# A nanobody against the strands and loops of a Bacteroidaceae acyltransferase

A surface that mixes nonpolar side chains with charged ones poses a chemical problem: covering the first is favorable, but taking water away from the second is costly unless they find new partners. The site studied here, on an acyltransferase from Bacteroidaceae, was such a surface. All structures and effects on binding below came from a computer model, so they are plausible estimates rather than measurements.

The target, possibly one domain of the protein: MLSYNTQGNQFKCHGFLLHTSIKIRGKNNQLIIGKGVKINNAKIVISGTNNKLIIHENVVFHEGGRVKLEDEENLIEIGENSDFVDCFFAVSDCKSKVVIGRDCMFSAKIIIRNSDVHSILNEHNERINPARDTIIGDRVWVGYGVNILKGVHIGNDAVIGTQSVVAGDVFAGCVAVGNPAKVVKSGVHWCRERI

The starting nanobody: QVQLQESGGGLVQAGDSLRLSCAASGRTDSIIYVGWFRQAPGKEREFVAGINLRTGSTHYADFVKGRFTISRDNVKNTVYLQMNSLKPEDTAVYYCAAEVLLPGYTRLYIDIYWGQGTQVTVSS

Folding the sequences together gives this model.
């Protein structure tokens, strides 16, 4: 089901959507779905102003997922050939992004954030916990039930173990596990095959 | 687009200290993370320490055990690795690497730039 208003919102879909609802509200929001994309059983809600969701070629949402993209000037960009079993992208606040590279493999029950949502204020009533960009590189493997918190950087070829909470950065080629996730191995890469 | 040059390696004795430098040039404003890696002959390259240039957060491999400290000088676009209490097992070529967020033709992507390495040799 597609529901959107005409206030400068744009929807371009070159992919295939099955049992997926899309709602675009607000002003000047953009959803671009690339060629070969397959999205199954997902719910995509974009609201607010000047938000952008870009899903590049051959990305797959296998068994559901959710996108909540709201407020102002936020970006979600997902690189080609990445696949997601069941992921929740929770993106809000302003002028921030969640970027995921190409050829990633994300399992189910994963949550990815850029924001704490509510404000923490100093004694002058100024917010001190703004949104921070969450940046995930290429060929990243994220296990079942992982929470990726705001502002983290996960480098290329990294592996995040099941049920981890990623509250700090994980450098390229590292395996991280736990709550909070800590590096337990480095200098690795992974493949889908059981060899 | 980004070039990295390590310096500060050399021959030292066990227990000595050494400071490595990783000087970045080119599009340095696009660097998001700098890491130090090392590779001894016949061994795999392994992570030593890293620093997030956007937040200042630092991370260390377990074998460091407080002996090494990573830091930065944003004016000089240089990242340092202070290595104290060096052991013969620390003998390796040390590389710095930068993870850079770049605009591509169609999307943002992360690229990795490596320095050429600097030799650290710790004699017993």
């Amino acid at each position: 089901m597609l529901s959107y208003n005409t206030q400068g919102n744009q929807f371009k879909c070159h992919g295939f959507l099955l049992h997926t609802s899309i709602k675009i509200r607000g002003k000047n929001n953009q959803l671009i779905i690339g060629k070969g994309v397959k999205i199954n059983n997902a719910k995509i809600v974009i609201s607010g102003t000047n938000n952008k969701l870009i899903i590049h070629e051959n990305v797959v949402f296998h068994e559901g997922g959710r996108v909540k993209l709201e407020d102002e000037e936020n970006l979600i960009e997902i690189g080609e050939n990445s696949d997601f079993v069941d992921c929740f992208f929770a993106v809000s606040d302003c002028k921030s992004k969640v970027v995921i590279g190409r050829d990633c493999m994300f399992s189910a029950k994963i949550i990815i954030r850029n924001s704490d949502v509510h404000s923490i204020l100093n004694e002058h009533n100024e917010r001190i916990n703004p949104a921070r960009d969450t940046i995930i590189g290429d060929r990243v493997w994220v296990g079942y039930g992982v929470n990726i918190l705001k502002g983290v950087h996960i480098g290329n070829d990294a592996v995040i173990g099941t049920q981890s909470v990623v509250a700090g950065d994980v450098f390229a080629g590292c395996v991280a596990v736990g709550n909070p996730a800590k590096v337990v191995k480095s200098g690795v890469h992974w493949c889908r095959e059981r060899i | 687009q980004v070039q990295l040059q390590e310096s500060g390696g050399g021959l030292v004795q066990a227990g000595d200290s050494l400071r490595l430098s990783c000087a970045a040039s080119g599009r340095t404003d696009s660097i998001i993370y700098v890491g130090w890696f090392r590779q001894a002959p016949g061994k795999e390259r392994e992570f030593v320490a890293g620093i997030n240039l956007r937040t200042g957060s630092t991370h260390y491999a377990d074998f460091v055990k407080g002996r090494f400290t990573i830091s930065r000088d944003n004016v000089k676009n240089t990242v340092y690795l202070q290595m104290n209490s060096l052991k013969p097992e620390d003998t390796a070529v040390y590389y710095c690497a930068a993870e850079v967020l770049l605009p591509g033709y169609t999307r943002l992507y992360i690229d990795i730039y490596w320095g050429q390495g600097t030799q650290v040799t710790v004699s017993s």

Residues are numbered sequentially along each chain, not by an antibody scheme. Each step applied substitutions to the parent sequence, meaning the best design up to that point.

## CDR1 and the target's surface

Step 1 introduced Y33M in CDR1, and the predicted effect was positive. With Tyr33, the nanobody could not be placed reliably on the target, whereas Met33 settled against the target's His153, Asp169 and Phe171. A flexible thioether may have fitted beside these rings more easily than a rigid phenol. Met33 entered the parent sequence.

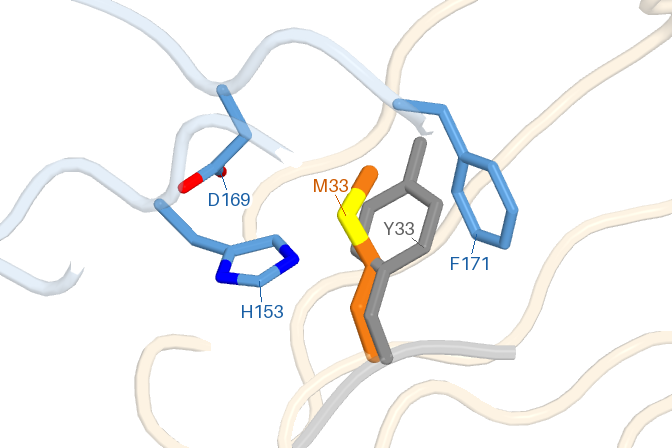
Y33M is shown with the old side chain in gray, the new one in orange, and the target's His153, Asp169 and Phe171 in blue. Here and below, any dashes link polar atoms that lie close in one sampled model; the text follows the consensus of the predictions, so the two can differ.

## CDR3 along the target's strands and loops

Step 2 combined L101I and T106F, which together were expected to reduce affinity. Ile101 lay against the target's Ile135 as leucine had, and Phe106, like threonine, only grazed the target's His56 and Glu77. Meanwhile the binder's Ile110 lost contact with Ile135. Either substitution could have been responsible, and neither was kept.

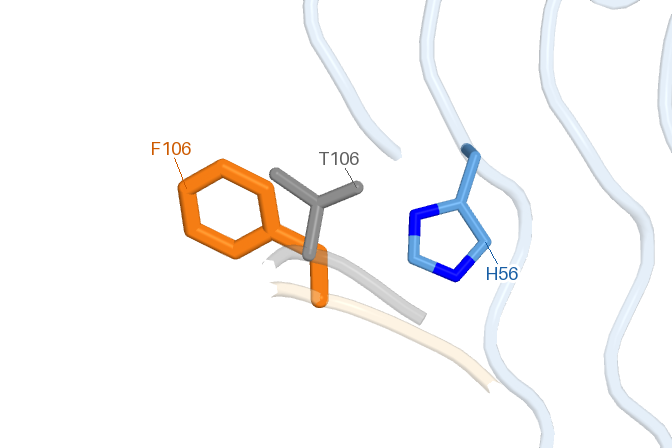
T106F is shown beside the target's His56.

In step 3, T106S with I110A was predicted to be deleterious. Ile110 had covered the target's Ile135 and Gly137 and made a backbone hydrogen bond to its Asn156; alanine merely brushed Asp138 and Asn156. Ser106 had no lasting contact, and the binder's Arg107 lost its packing with the target's Arg102 and its salt bridge to Asp138. Lost bulk at 110 was a plausible cause, though not an isolated one. Both were discarded.

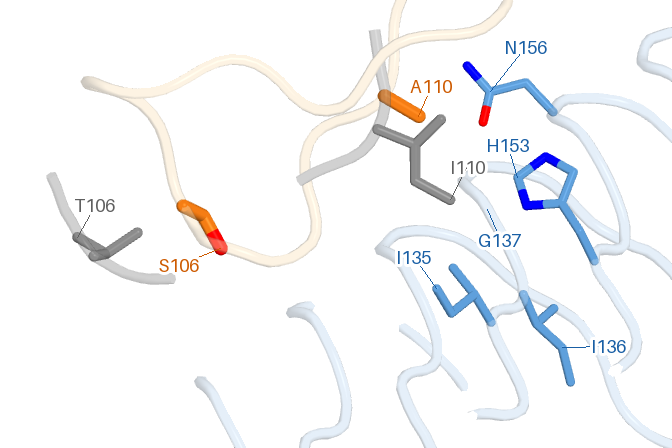
I110A and T106S appear with target residues including Ile135, Gly137 and Asn156.

Step 4, I110L, was predicted to be about neutral. Leucine kept the backbone bond to the target's Asn156 and the contact with Gly137, but exchanged Ile135 for His153 and Gly155, while the binder's Arg107 left the target's Gly79. The trade appeared even, and the parent sequence retained isoleucine.

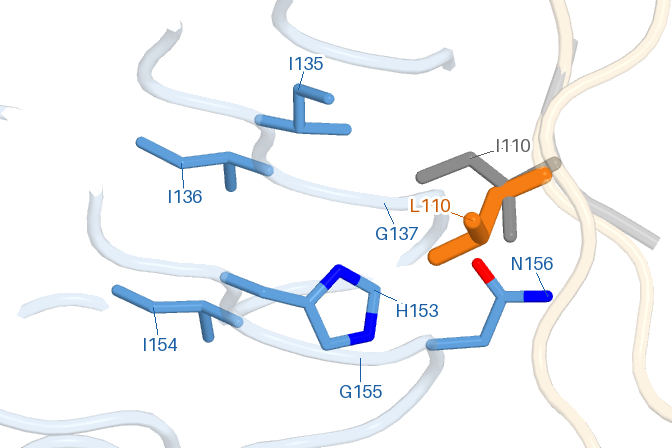
I110L is drawn with the target's Ile135 to Gly137 and His153 to Asn156.

Step 5 paired R107K with I112Y and was predicted to destabilize the complex greatly. Arg107 had formed salt bridges with the target's Glu80 and Asp138 and rested on His56, Gly79 and the like-charged Arg102; Ile112 had just reached the target's Ala172. Afterwards no dependable binding arrangement emerged, and the pair was dropped. Lysine may have been unable to span the acids as a broad guanidinium group can, or tyrosine may have been too bulky.

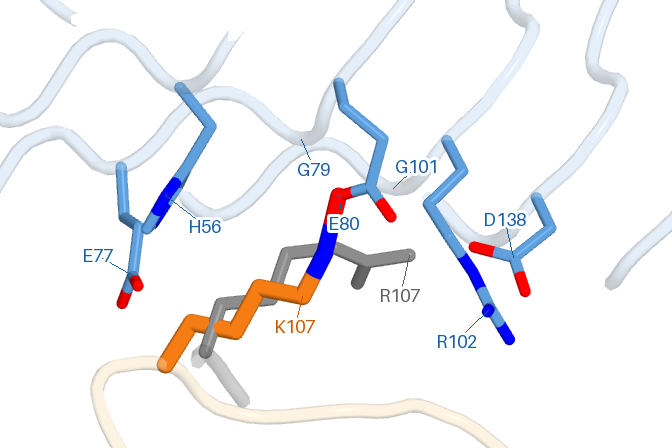
R107K is shown among target residues including Glu80, Arg102 and Asp138.

## The CDR2 and CDR3 sides of the interface

Step 6 made T55H in CDR2, with little expected change in affinity. Threonine had no persistent partner, whereas histidine leaned on the target's Arg132 and hydrogen-bonded to the backbone of Gly151. The cost of dehydrating polar groups may have cancelled these gains. Thr55 stayed.

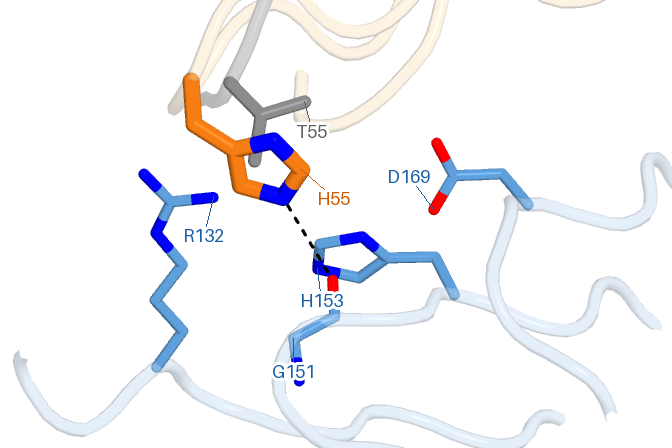
T55H appears with the target's Arg132, Gly151, His153 and Asp169.

With H59Q and T106R, the design in step 7 was predicted to bind more tightly. Gln59 preserved histidine's hydrogen bond to the backbone of the target's Asp169, but gave up the other contacts with Asp169 and Gly168. Arg106 replaced a marginal threonine contact with salt bridges to the target's Glu57 and Glu80. A long cationic side chain plausibly suited that acidic patch, although the credit could not be divided. Both were carried forward.

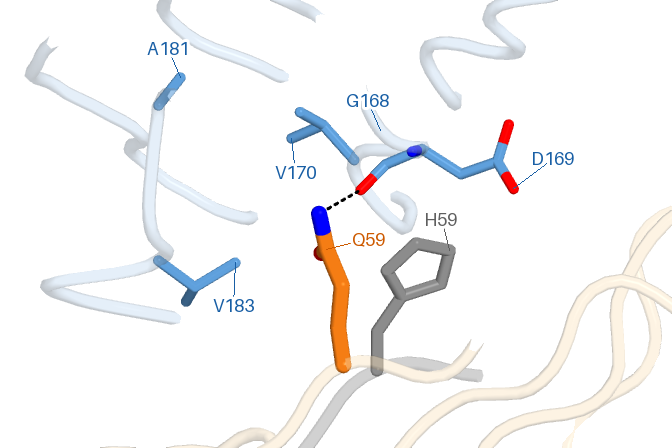
H59Q is shown near target residues including Gly168, Asp169 and Val183.

Step 8 applied I110L to this new parent sequence, and the predicted effect was strongly positive. Leucine held the target's Ile135 and the backbone bond to Asn156 while releasing Gly137. Elsewhere, the binder's Ile112 closed onto the target's Ala172, while its Phe47 and Arg107 parted from the target's Cys174 and Arg102, respectively. These shifts did not readily explain so large a gain, but the contrast with step 4 suggested that leucine's value depended on the residues at 59, 106 or both. Leu110 was adopted.

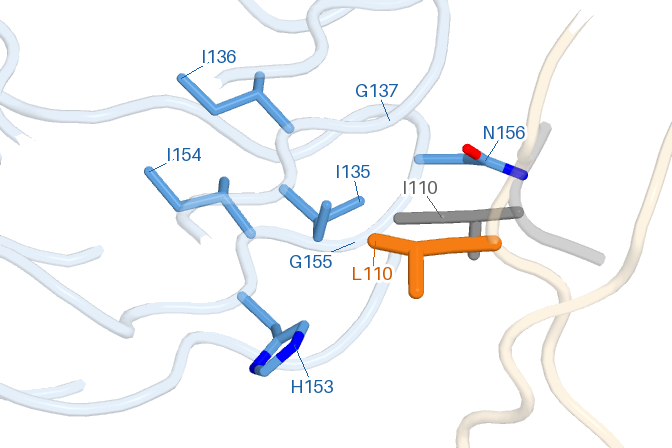
I110L is shown with target residues including Ile135, Gly137 and Asn156.

Step 9, the reversal Q59H, was expected to reduce affinity sharply. Glutamine's hydrogen bond to the backbone of the target's Asp169 gave way to a glancing contact, and the shifts just seen at the binder's Phe47, Arg107 and Ile112 were undone. Histidine had made that bond in an earlier design, so the preference for glutamine probably reflected the overall fit in this background. Gln59 remained.

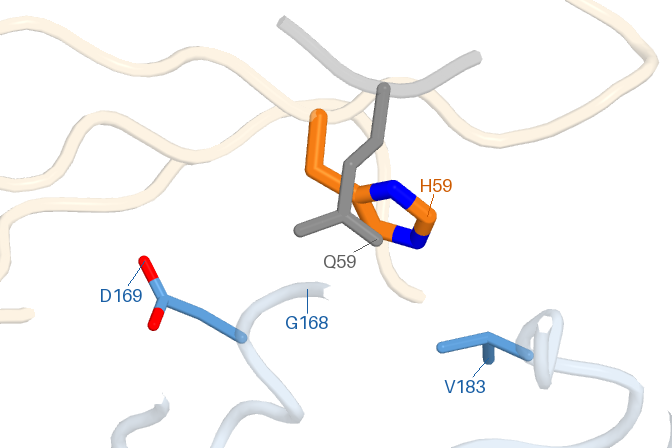
Q59H is drawn beside the target's Gly168, Asp169 and Val183.

## CDR3, CDR1 and their neighbors

Step 10 brought in L108G and L110Y, a pair predicted to be highly deleterious. Leu108 had lain along the target's Lys97 and Leu110 against its Ile135, but the variant could not be positioned with any certainty. Glycine may have loosened the loop, or tyrosine may have overfilled a space that suited leucine. Both leucines stayed.

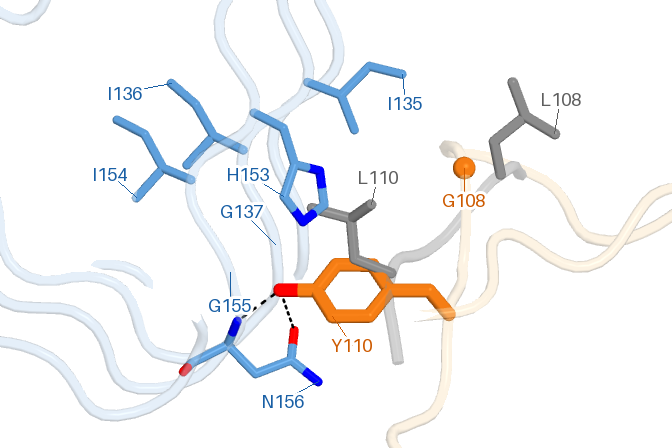
L110Y and L108G appear with target residues including Ile135, His153 and Asn156.

For V34P with R107H, in step 11, the predicted effect was negative. Position 34 skimmed the target's Phe171 before and after. His107 still met the target's Glu77 but lost Gly79 and the salt bridges to Glu80 and Asp138, as might be expected of a shorter, mostly uncharged side chain. The binder's Ile112 gained contact with Phe171. Proline could also have strained the backbone, and neither substitution was retained.

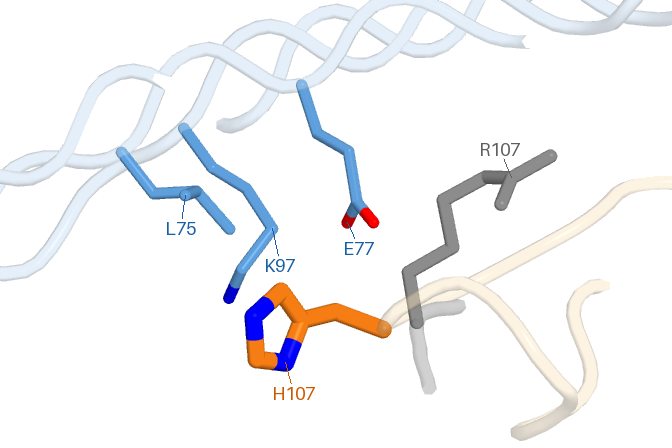
R107H is shown with the old binder overlaid on the new pose, near the target's Leu75, Glu77 and Lys97.

Step 12 joined I32L to I112D and left predicted affinity roughly unchanged. Leu32 added the target's Ile135 to an existing contact with His153, while Asp112 traded close packing with the target's Ala172 for faint contact there and at Asn156. Several other contacts shifted, so gains and losses may have balanced. The parent sequence stood.

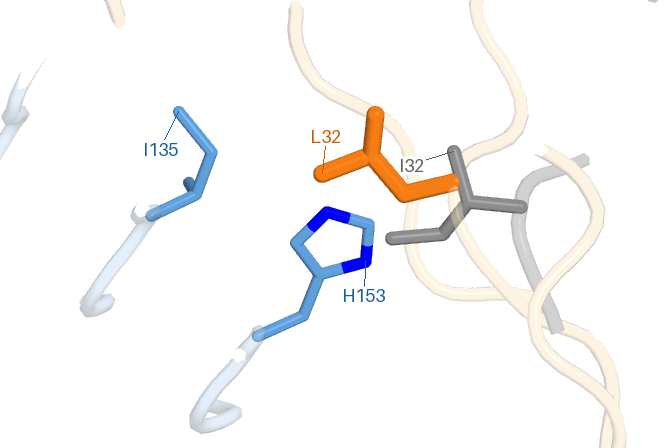
I32L is drawn with the target's Ile135 and His153.

The step 13 variant, M33L with Q59R, was predicted to bind more weakly. Leu33 touched the same target residues as methionine. Arg59 lost the bond to the backbone of the target's Asp169, instead meeting Gly168 and bonding to the backbone of Ala181. Among other shifts, the binder's Ile112 left the target's Ala172. The resemblance to step 9 pointed toward position 59 without clearing Leu33, and both were set aside.

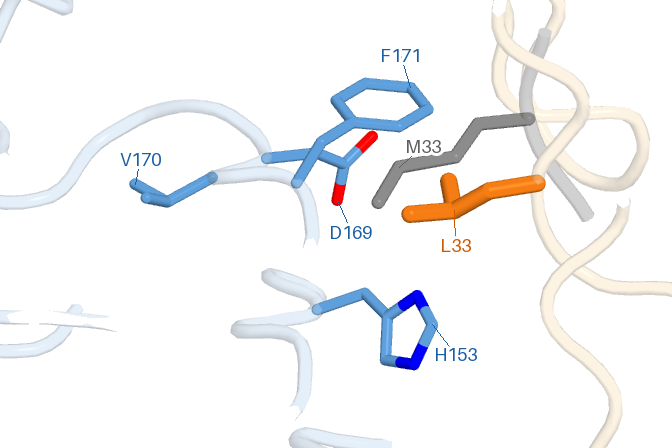
M33L is shown against the target's His153, Asp169, Val170 and Phe171.

Step 14 made I112D alone, which was predicted to destabilize the complex. Isoleucine had sat against the target's Ala172, whereas aspartate hardly reached it or Asn156. A methyl group offers a carboxylate little, which probably explained the penalty. By comparison, I32L seemed to have offset this loss in step 12. Ile112 was kept.

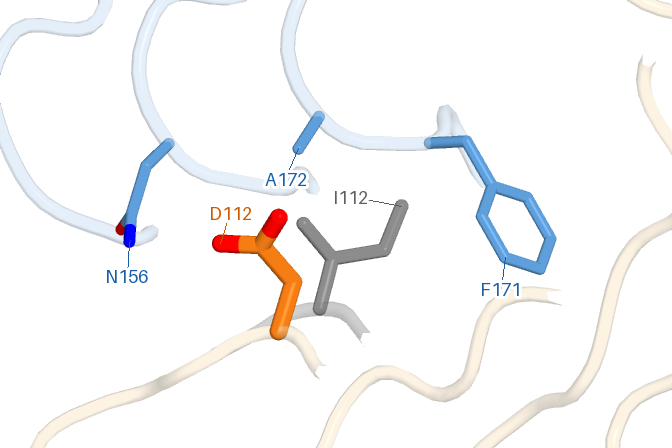
I112D appears beside the target's Asn156, Phe171 and Ala172.

In step 15, P103R was predicted to be essentially neutral. Neither side chain engaged the target consistently, and contact changes at the binder's Gln59, Arg107 and Leu108 brought no evident net benefit. Pro103 remained.

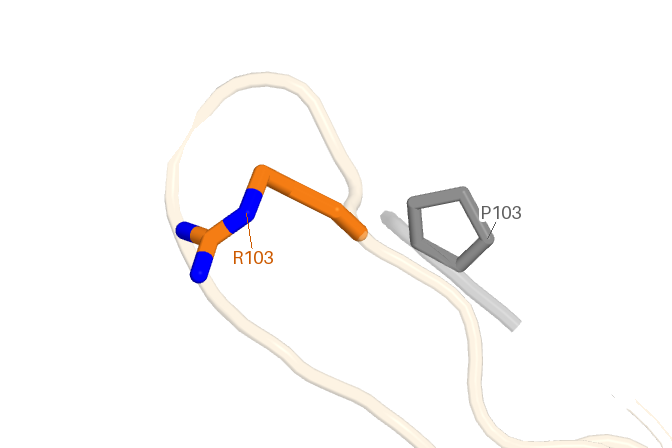
P103R is shown with no target residue near enough to draw.

Step 16 combined I32L with L53W in CDR2 and was expected to enhance affinity. Leu32 again reached the target's Ile135 as well as His153, while position 53 had no stable target contact before or after. The binder's Phe47, Asn52 and Arg107 gained packing with the target's Cys174, Asp169 and Arg102, respectively. Arg107 left the target's Gly79, and the binder's Arg45 and Gln59 lost their hydrogen bonds to the target's Ser186 and Asp169. Steps 12 and 14 supported a contribution from Leu32, though Trp53 might have acted indirectly. Both were accepted.

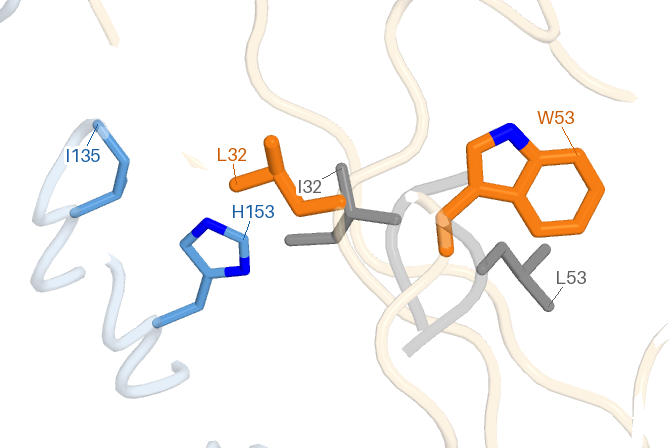
I32L and L53W are shown with the target's Ile135 and His153.

## The interface as a whole

The best design came from step 16. It carried I32L, Y33M, L53W, H59Q, T106R and I110L, had a confidently modelled interface, and was predicted to bind far more tightly than the starting nanobody.

Its sequence: QVQLQESGGGLVQAGDSLRLSCAASGRTDSILMVGWFRQAPGKEREFVAGINWRTGSTQYADFVKGRFTISRDNVKNTVYLQMNSLKPEDTAVYYCAAEVLLPGYRRLYLDIYWGQGTQVTVSS

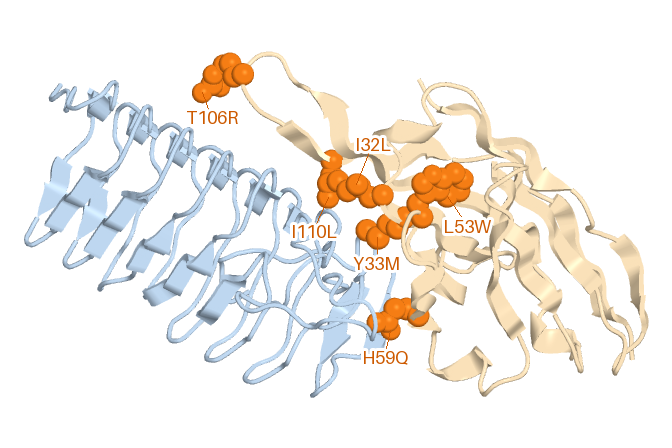
The final complex is shown with the target in pale blue, the binder in pale orange, and side chains that differ from the start as orange spheres.

The predictions favored medium-sized nonpolar side chains over the target's Ile135, His153 and Phe171: leucine at binder positions 32, 101 and 110, and methionine at 33. The framework's Phe37 and Phe47 also covered Phe171, and the binder's Leu108 lay on the target's Lys97 and Val99. The acidic patch of Glu57, Glu80 and Asp138 was best matched by arginines at binder positions 106 and 107, while the binder's Asn52 and Glu99 supplied hydrogen bonds to the target's Asp169 and Ala172 backbone. Glutamine was preferred at 59 once Arg106 and Leu110 were present, although its hydrogen bond did not persist in the final model.

The predictions argued against aspartate at 112 and, less certainly because the substitutions came in pairs, against replacing Arg107, shrinking 108 or 110, or putting tyrosine at 110 or 112. The substitutions tried at 55 and 103 offered little, but a neutral result held only for its own background: leucine at 110 was favored only after other positions had changed.